Biochemist: How does a nanobody grip a surface where greasy side chains sit among glutamines, charged groups and exposed backbone? That is the problem on this target, the ribosomal processing cysteine protease Prp from a Bacillota bacterium.

The target sequence is: MTMIRIELYRTLHGEIKGFLVKGHAGMAEKGRDIVCAAVSVLTQTVVLGLTQYLGLQPEVKRKKGYLSCLLTQQEHREEVRAIFETMALGLKDIVGQYPDFVQMEEHRR

The starting nanobody is: QVQLQESGGGLVQTGGSLRLSCKASGRTSTIVKTAWSRQAPGKQREFVASILKAGDRTYYSGSVKGRFTVSRDNAKETVYLQMNDLKPEDSAVYYCAARAPGSDSLSGGGSQYWGRGTQVTVSS

Here is the predicted structure of the unmutated complex.
């Protein structure tokens, strides 16, 4: 069973500063391809929101089945929080519906 | 691809007001954010304020919040910085910068363009 793994990084104050997602690409078995697509769109849309909407420069690493995003800039914090927390809500919903395909861990530092 | 020209700087007394302009030309449709920064002699450049193309959302540094207002006029391709209740510590060269992300929408990269700056001097 191929698992999609999501890591969410929060500051000690609870603000999301980044994420890592892997295992969300590949030749899709029926059913898994929909979950992979949903995770991909949610996470990639966050990067678009940060870069194209807010004009920020997160540190992004991207390859097939792997995306990481880390933001250290402090400007537009309320908009950043809304973007990240909306993604987190969507990802948690997917994990709840498809626990056999997706796991999520949260890390505070 | 984007050129920026600041204007409106000058000498003003403490408590006075000044309005800076940042006129953009070239491929201005690629700009997603315009920001003001300033640099006083012997100090590092510091962020002052920014305005997003989307929804004209603004952000201010703590030192200027409540005194400065950034706004945008799309027809003139110009971003303004209204500076009120000016203090001697606001004296600096003020620069505008425009952020234009690259064609790879998922990269953190892209271009930032800077103007040449305009001097603001606040006398006691």
């Amino acid at each position: 069973m191929t698992m999609i793994r999501i890591e969410l990084y929060r500051t000690l104050h609870g603000e999301i500063k980044g994420f890592l997602v892997k295992g969300h690409a590949g030749m899709a078995e029926k059913g898994r391809d929909i979950v992979c697509a949903a995770v991909s769109v949610l996470t990639q849309t966050v990067v678009l929101g940060l870069t194209q909407y807010l004009g920020l420069q997160p540190e992004v690493k991207r390859k097939k089945g792997y995306l990481s995003c880390l933001l250290t800039q402090q400007e537009h914090r309320e908009e950043v929080r809304a973007i990240f927390e909306t993604m987190a809500l969507g990802l948690k919903d997917i994990v709840g519906q498809y626990p056999d395909f997706v796991q999520m861990e949260e890390h505070r530092r | 691809q984007v050129q920026l020209q600041e204007s409106g700087g000058g000498l003003v007394q403490t408590g006075g007001s000044l309005r800076l302009s940042c006129k953009a030309s070239g491929r201005t449709s690629t700009i997603v954010k315009t920001a003001w920064s300033r640099q006083a002699p012997g100090k590092q450049r510091e962020f002052v304020a920014s305005i997003l193309k989307a929804g004209d959302r603004t952000y201010y540094s703590g030192s200027v919040k409540g005194r400065f207002t950034v706004s945008r006029d799309n027809a003139k391709e110009t971003v303004y910085l209204q500076m009120n209740d000016l203090k001697p510590e606001d004296s600096a060269v003020y620069y505008c910068a425009a952020r234009a992300p690259g064609s790879d929408s998922l990269s953190g990269g892209g271009s930032q363009y800077w103007g040449r700056g305009t001097q603001v001097t606040v006398s006691s």

Structural biologist: It has to cover the nonpolar patches while finding partners for the polar groups it buries. Every structure and binding effect we discuss is predicted by computation, not measured. Numbering runs sequentially along each chain, without an antibody scheme. Each mutant is built on the best binder so far, the incumbent, and compared with it.

Biochemist: Take Y59P/G102F/S107T. In CDR2, Y59 rests against the target's E75 and H76. In CDR3, G102 grazes the target's Q52, and S107 has no steady partner. Would these strengthen the grip?

Structural biologist: No, the predicted grip weakens, and no reliable pose emerges. Losing the aromatic ring or crowding CDR3 could be responsible, but the mutations can't be separated. The starting design stays.

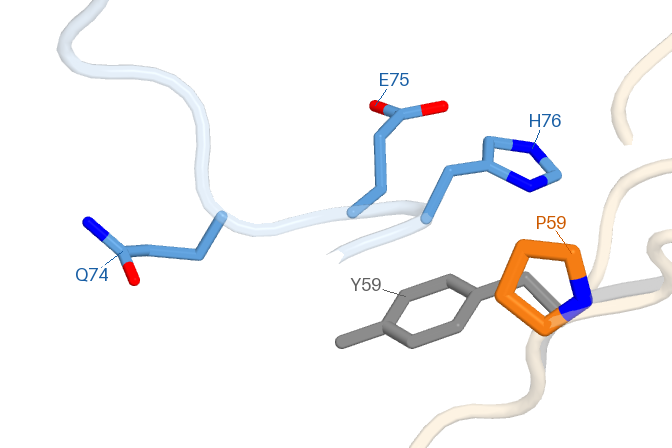
Y59P, overlaid on the earlier pose, near target Q74, E75 and H76, with the old side chain gray, the new one orange and target residues blue. Here and below, any dashes link polar atoms that lie close in one sampled model; the description keeps to bonds found in a majority of the models.

Biochemist: T58 in CDR2 only brushes the target's H76. What's the binding outcome of T58A?

Structural biologist: A predicted improvement, making this the incumbent. Alanine brushes H76 just as lightly, so its contacts don't explain the gain.

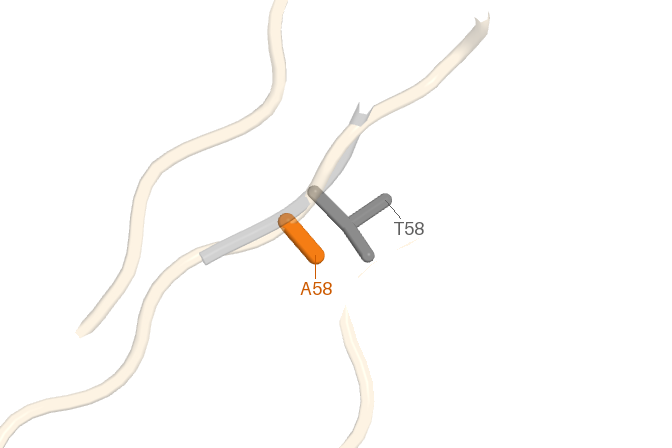
T58A, with no target residue close enough to be drawn.

Biochemist: Y59 now lies along the target's Q74, E75 and H76, hydrogen-bonding to the Q74 backbone. L106 in CDR3 nestles against the target's Q44, V47, L48 and R62. Should I expect Y59N/L106V to boost binding?

Structural biologist: No, expect a steep decline, with no trustworthy docking. Both side chains get shorter and may fall short of their partners, though this pair can't tell us which matters.

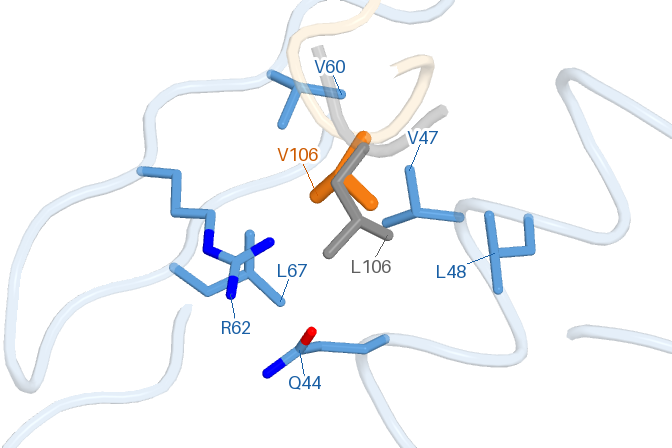
L106V beside target Q44, V47, L48, V60, R62 and L67.

Biochemist: Predict the consequence of Y59N/P101S for target engagement. Y59 has those same partners, and P101 in CDR3 leans on the target's Q52.

Structural biologist: Probably much weaker engagement, and the model can't place the binder with confidence. Serine could loosen the loop, but the recurrence of Y59N makes it a suspect.

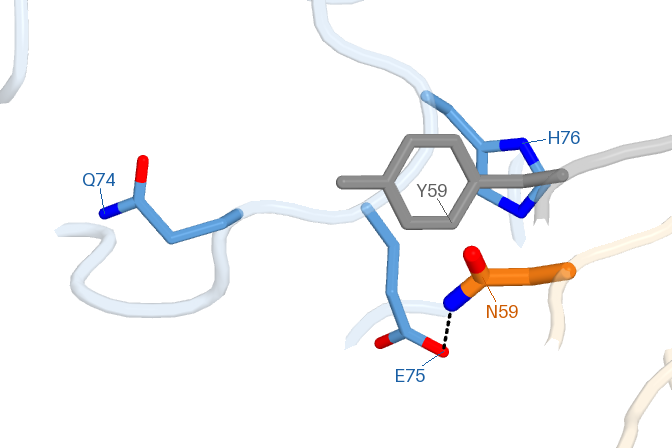
Y59N beside target Q74, E75 and H76.

Biochemist: P101 and S105 both touch the target's Q52, and the S105 backbone hydrogen-bonds to the target's T51. If you tried P101I/S105P, what would you anticipate?

Structural biologist: A decline in predicted binding, without a settled pose. Removing one proline and adding another may reshape CDR3, and proline at 105 has no amide hydrogen to donate. Either mutation could be at fault.

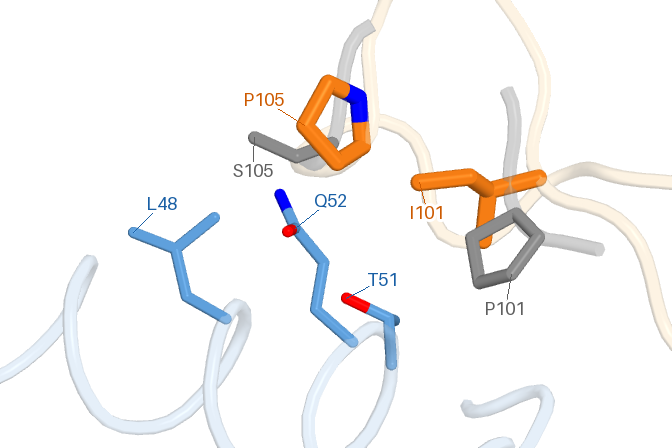
S105P and P101I near target L48, T51 and Q52.

Biochemist: Y59 still lines the target's Q74 to H76 loop, and G102 just reaches the target's Q52. Does Y59S/G102P leave binding unchanged?

Structural biologist: Yes, about unchanged in the prediction, so the incumbent stays. S59 gives up the target's Q74 but keeps E75 and H76, hydrogen-bonding to the H76 backbone. The P102 backbone bonds to the target's Q52, and the binder's Q112 to the target's Q57. Those bonds may offset the missing ring, so tyrosine isn't indispensable in this combination.

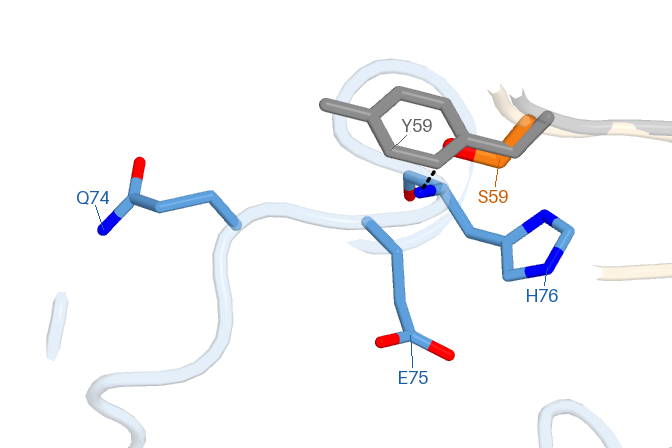
Y59S beside target Q74, E75 and H76.

Biochemist: Would Y59N alone, replacing the ring that lies along that loop, strengthen the grip?

Structural biologist: No, the modelled grip weakens sharply, and the pose becomes uncertain. This mutation could account for both earlier pairs containing it, leaving L106V and P101S unjudged. Size alone is a poor explanation, since serine is tolerated alongside G102P. Perhaps asparagine supplies neither tyrosine's packing nor serine's hydrogen-bond geometry.

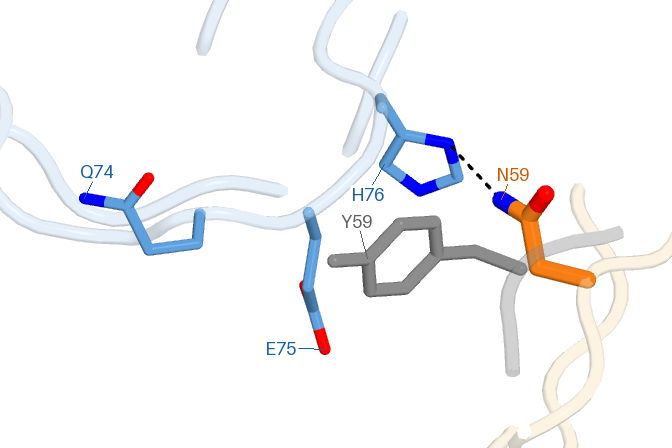
Y59N on its own, near target Q74, E75 and H76.

Biochemist: What's the binding outcome of L106P? The leucine covers the target's helical Q44, V47 and L48, plus R62 on a strand.

Structural biologist: A large predicted reduction, with no dependable pose. Proline offers less reach into that partly hydrophobic patch and restricts the backbone, and either effect could dislodge CDR3.

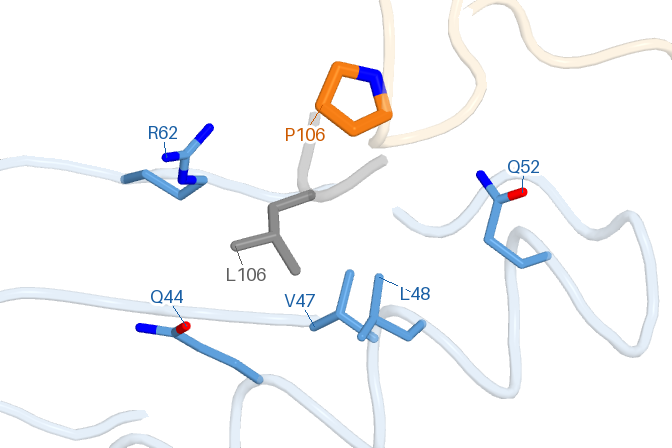
L106P, overlaid on the earlier pose, near target Q44, V47, L48, Q52 and R62.

Biochemist: R99 in CDR3 lies against the target's G55 and Q57. Should I expect R99E to boost binding?

Structural biologist: No, expect a severe decline, with no convincing complex. Glutamate is shorter and plausibly puts negative charge near backbone carbonyls. That argues against an acid here without showing that a positive charge is needed.

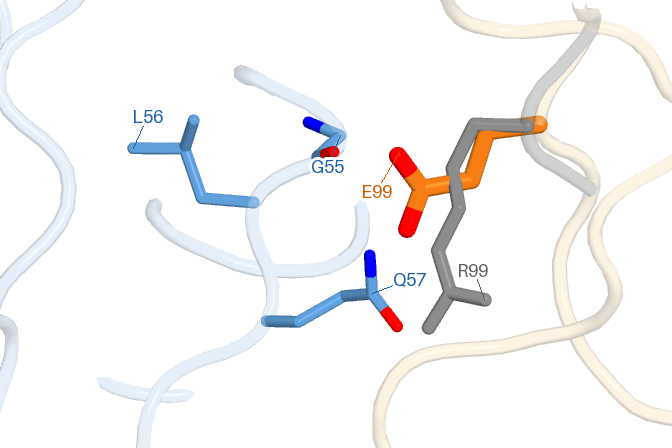
R99E, overlaid on the earlier pose, near target G55, L56 and Q57.

Biochemist: Predict the consequence of L52I/R99K/G102R. L52 in CDR2 sits against the target's L54 and H76, R99 against its G55 and Q57, and G102 at the edge of its Q52.

Structural biologist: Probably weaker engagement, and the placement is unreliable. Isoleucine branches closer to the backbone, lysine lacks arginine's flat end, and arginine adds bulk where glycine had none. I can't single one out.

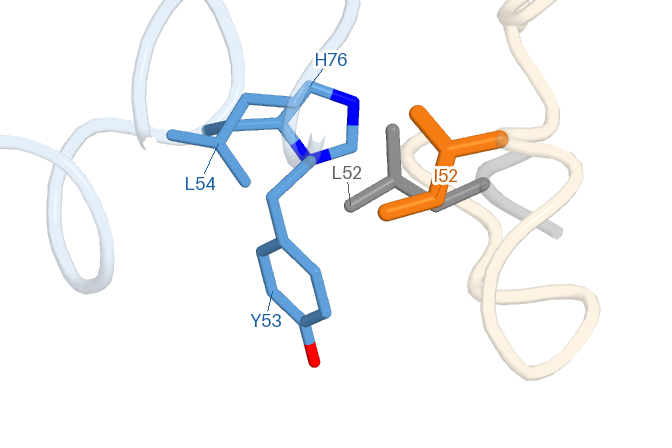
L52I beside target Y53, L54 and H76.

Biochemist: K33 in CDR1 touches the target's G55, hydrogen-bonds to its backbone and forms a salt bridge with the target's E75. S105 still meets the target's T51 and Q52. What would you anticipate from K33P/S105K?

Structural biologist: A large decline in computed binding, with no clear pose. Proline can supply neither of lysine's polar interactions, which is a plausible cause, though S105K may contribute.

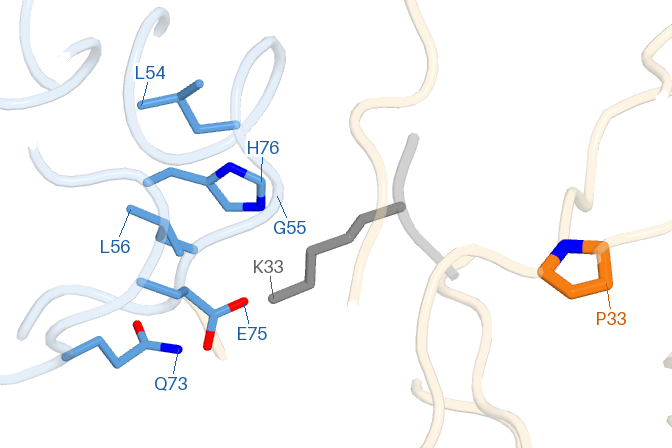
K33P, overlaid on the earlier pose, near target L54, G55, L56, Q73, E75 and H76.

Biochemist: Does K33R/G108D leave binding unchanged? K33 spans the target's G55 and E75, while G108 in CDR3 skims its T51, Q57, P58 and V60.

Structural biologist: No, predicted binding goes up, and this becomes the incumbent. R33 keeps the E75 salt bridge and spreads over the target's L54, G55 and L56, though without lysine's backbone bond. D108 has no steady partner. Elsewhere, the binder's R57 gains a salt bridge to the target's E78, and S105 slips off the target's Q52. Arginine's broader coverage may help, but neither mutation appears alone.

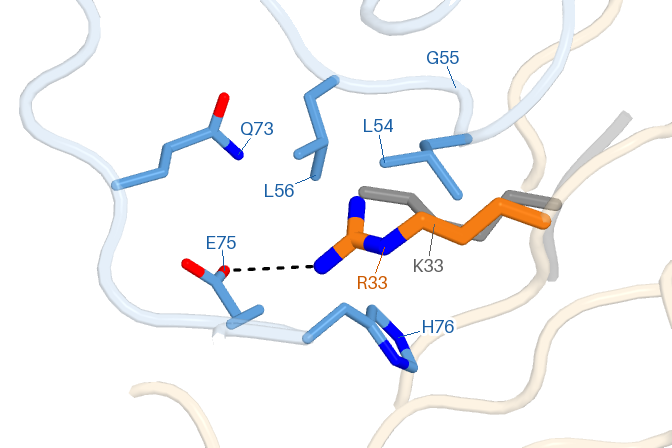
K33R beside target L54, G55, L56, Q73, E75 and H76.

Biochemist: In CDR3, R99 now hydrogen-bonds to the target's G55 backbone as well as touching G55 and Q57. G109 grazes the target's T51, and Q112 its Q57. Would R99Y/G109K/Q112V strengthen the grip?

Structural biologist: Yes, the predicted grip strengthens, and all three carry forward. Y99 rests on Q57, V112 only grazes it, and K109 has no stable contact. The binder's R33 gains hydrogen bonds to the target's L54 and G55 backbone, and the binder's S50 settles against the target's H76. Tyrosine may preserve useful bulk while leaving that backbone to R33, but the credit belongs to the set.

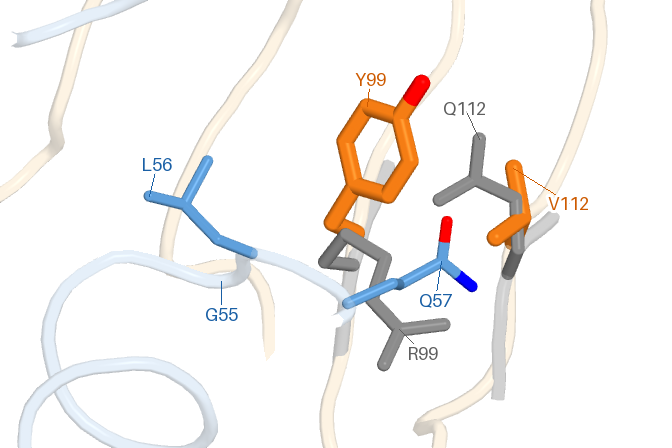
R99Y and Q112V near target G55, L56 and Q57.

Biochemist: A54 in CDR2 touches the target's Y53. What's the binding outcome of A54R?

Structural biologist: A predicted reduction. Arginine still touches Y53, so the contacts offer no clear cause. Possibly a long, charged side chain pays for being confined there without gaining a partner.

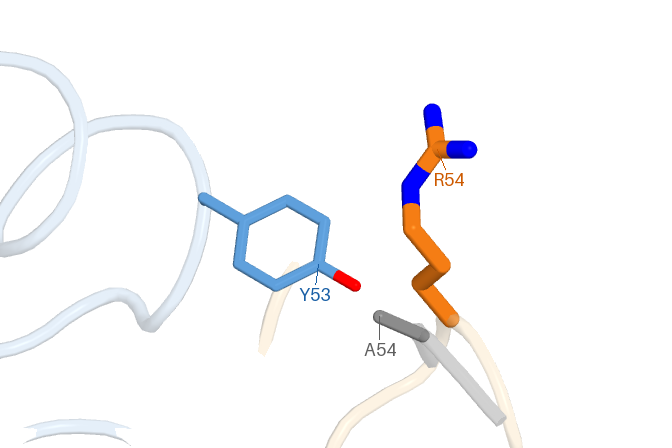
A54R beside target Y53.

Biochemist: L52 now sits among the target's L54, H76 and E79. Should I expect L52E to boost binding?

Structural biologist: No, expect a major decline, with no credible pose. A carboxylate would be costly to bury against leucine and would probably repel E79.

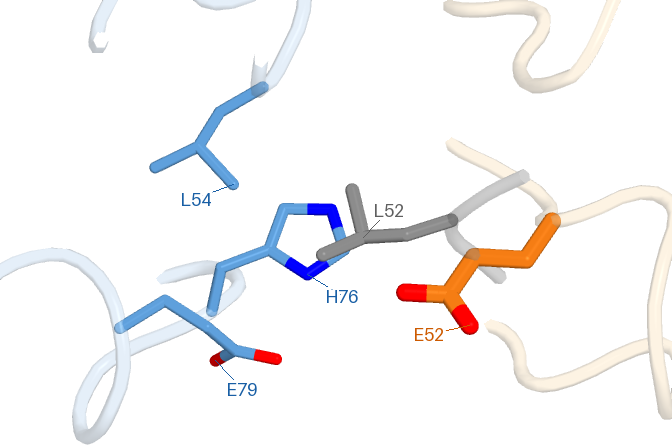
L52E beside target L54, H76 and E79.

Biochemist: G110 in CDR3 has no lasting contact with the target. Predict the consequence of G110P.

Structural biologist: Probably stronger engagement, and it takes over as incumbent. The proline ring lies against the target's T51, G55, L56 and Q57. The binder's S107 backbone now bonds to T51, D108 forms a salt bridge with the target's R62, and V32 meets the target's Y53. The binder's Y59 and P101 stop packing against the target's R77 and Q52, respectively. Proline likely adds contact surface while holding the loop in a useful shape.

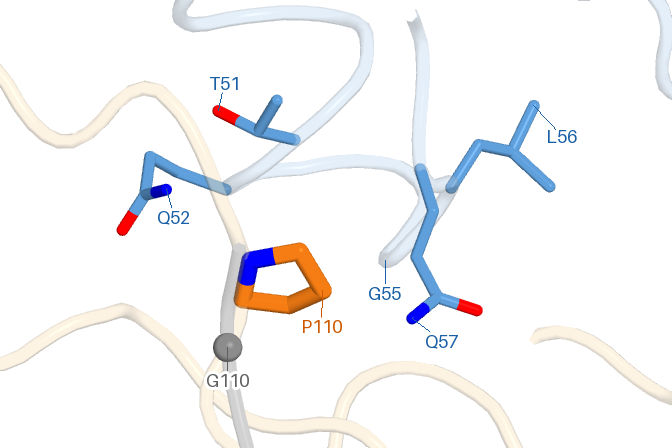
G110P beside target T51, Q52, G55, L56 and Q57.

Biochemist: R33 hydrogen-bonds to the target's L54 and G55 backbone, touches its L54 and L56, and pairs with its E75. What would you anticipate from R33F?

Structural biologist: A steep predicted decline, and no secure pose. Phenylalanine has bulk but no side-chain donor or charge. Taken with the lysine, arginine and proline variants, this suggests the position needs a long, positive hydrogen-bond donor.

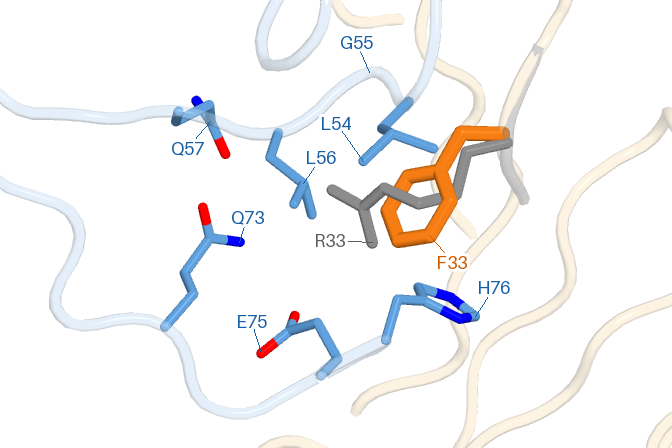
R33F, overlaid on the earlier pose, near target L54, G55, L56, Q57, Q73, E75 and H76.

Biochemist: Which design comes out best overall?

Structural biologist: The one carrying K33R/T58A/R99Y/G108D/G109K/G110P/Q112V. It is predicted to bind far better than the start, with a confidently modelled interface.

Its sequence is: QVQLQESGGGLVQTGGSLRLSCKASGRTSTIVRTAWSRQAPGKQREFVASILKAGDRAYYSGSVKGRFTVSRDNAKETVYLQMNDLKPEDSAVYYCAAYAPGSDSLSDKPSVYWGRGTQVTVSS

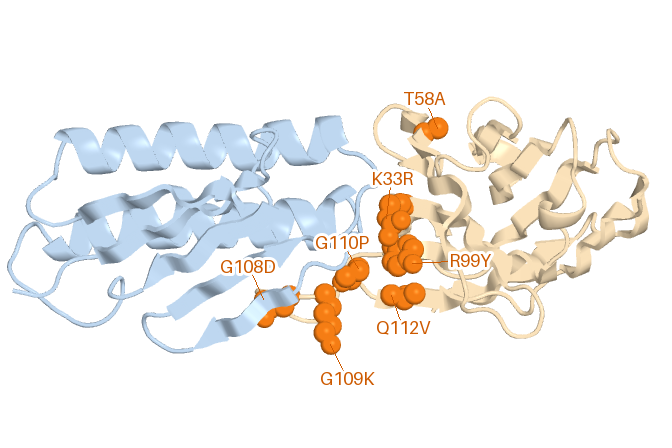
The final complex, with the target pale blue, the binder pale orange and side chains that differ from the start as orange spheres.

Biochemist: So what does this target want from a binder?

Structural biologist: The predictions favor arginine at binder position 33, linking the target's L54 and G55 backbone to E75. In CDR2, they favor hydrophobic L52 against the target's L54 and H76, small A54 beside its Y53, and Y59 along its Q74 to H76 loop. The binder's S50 and R57 add polar links to the target's H76 and E79.

In CDR3, they favor an uncharged ring at 99 against the target's G55 and Q57, proline at 110 nearby, and a loop shape that lets the backbone bond to the target's T51 and Q52 while D108 reaches its R62. Y99 and D108 have support only in combinations.

The models argue against acids at binder positions 52 and 99, phenylalanine at 33, arginine at 54 and asparagine at 59. Proline depends on placement: it helps predicted binding at 110, where glycine had no steady contact, and hurts it at 106, where it replaces a leucine that was packed against the target.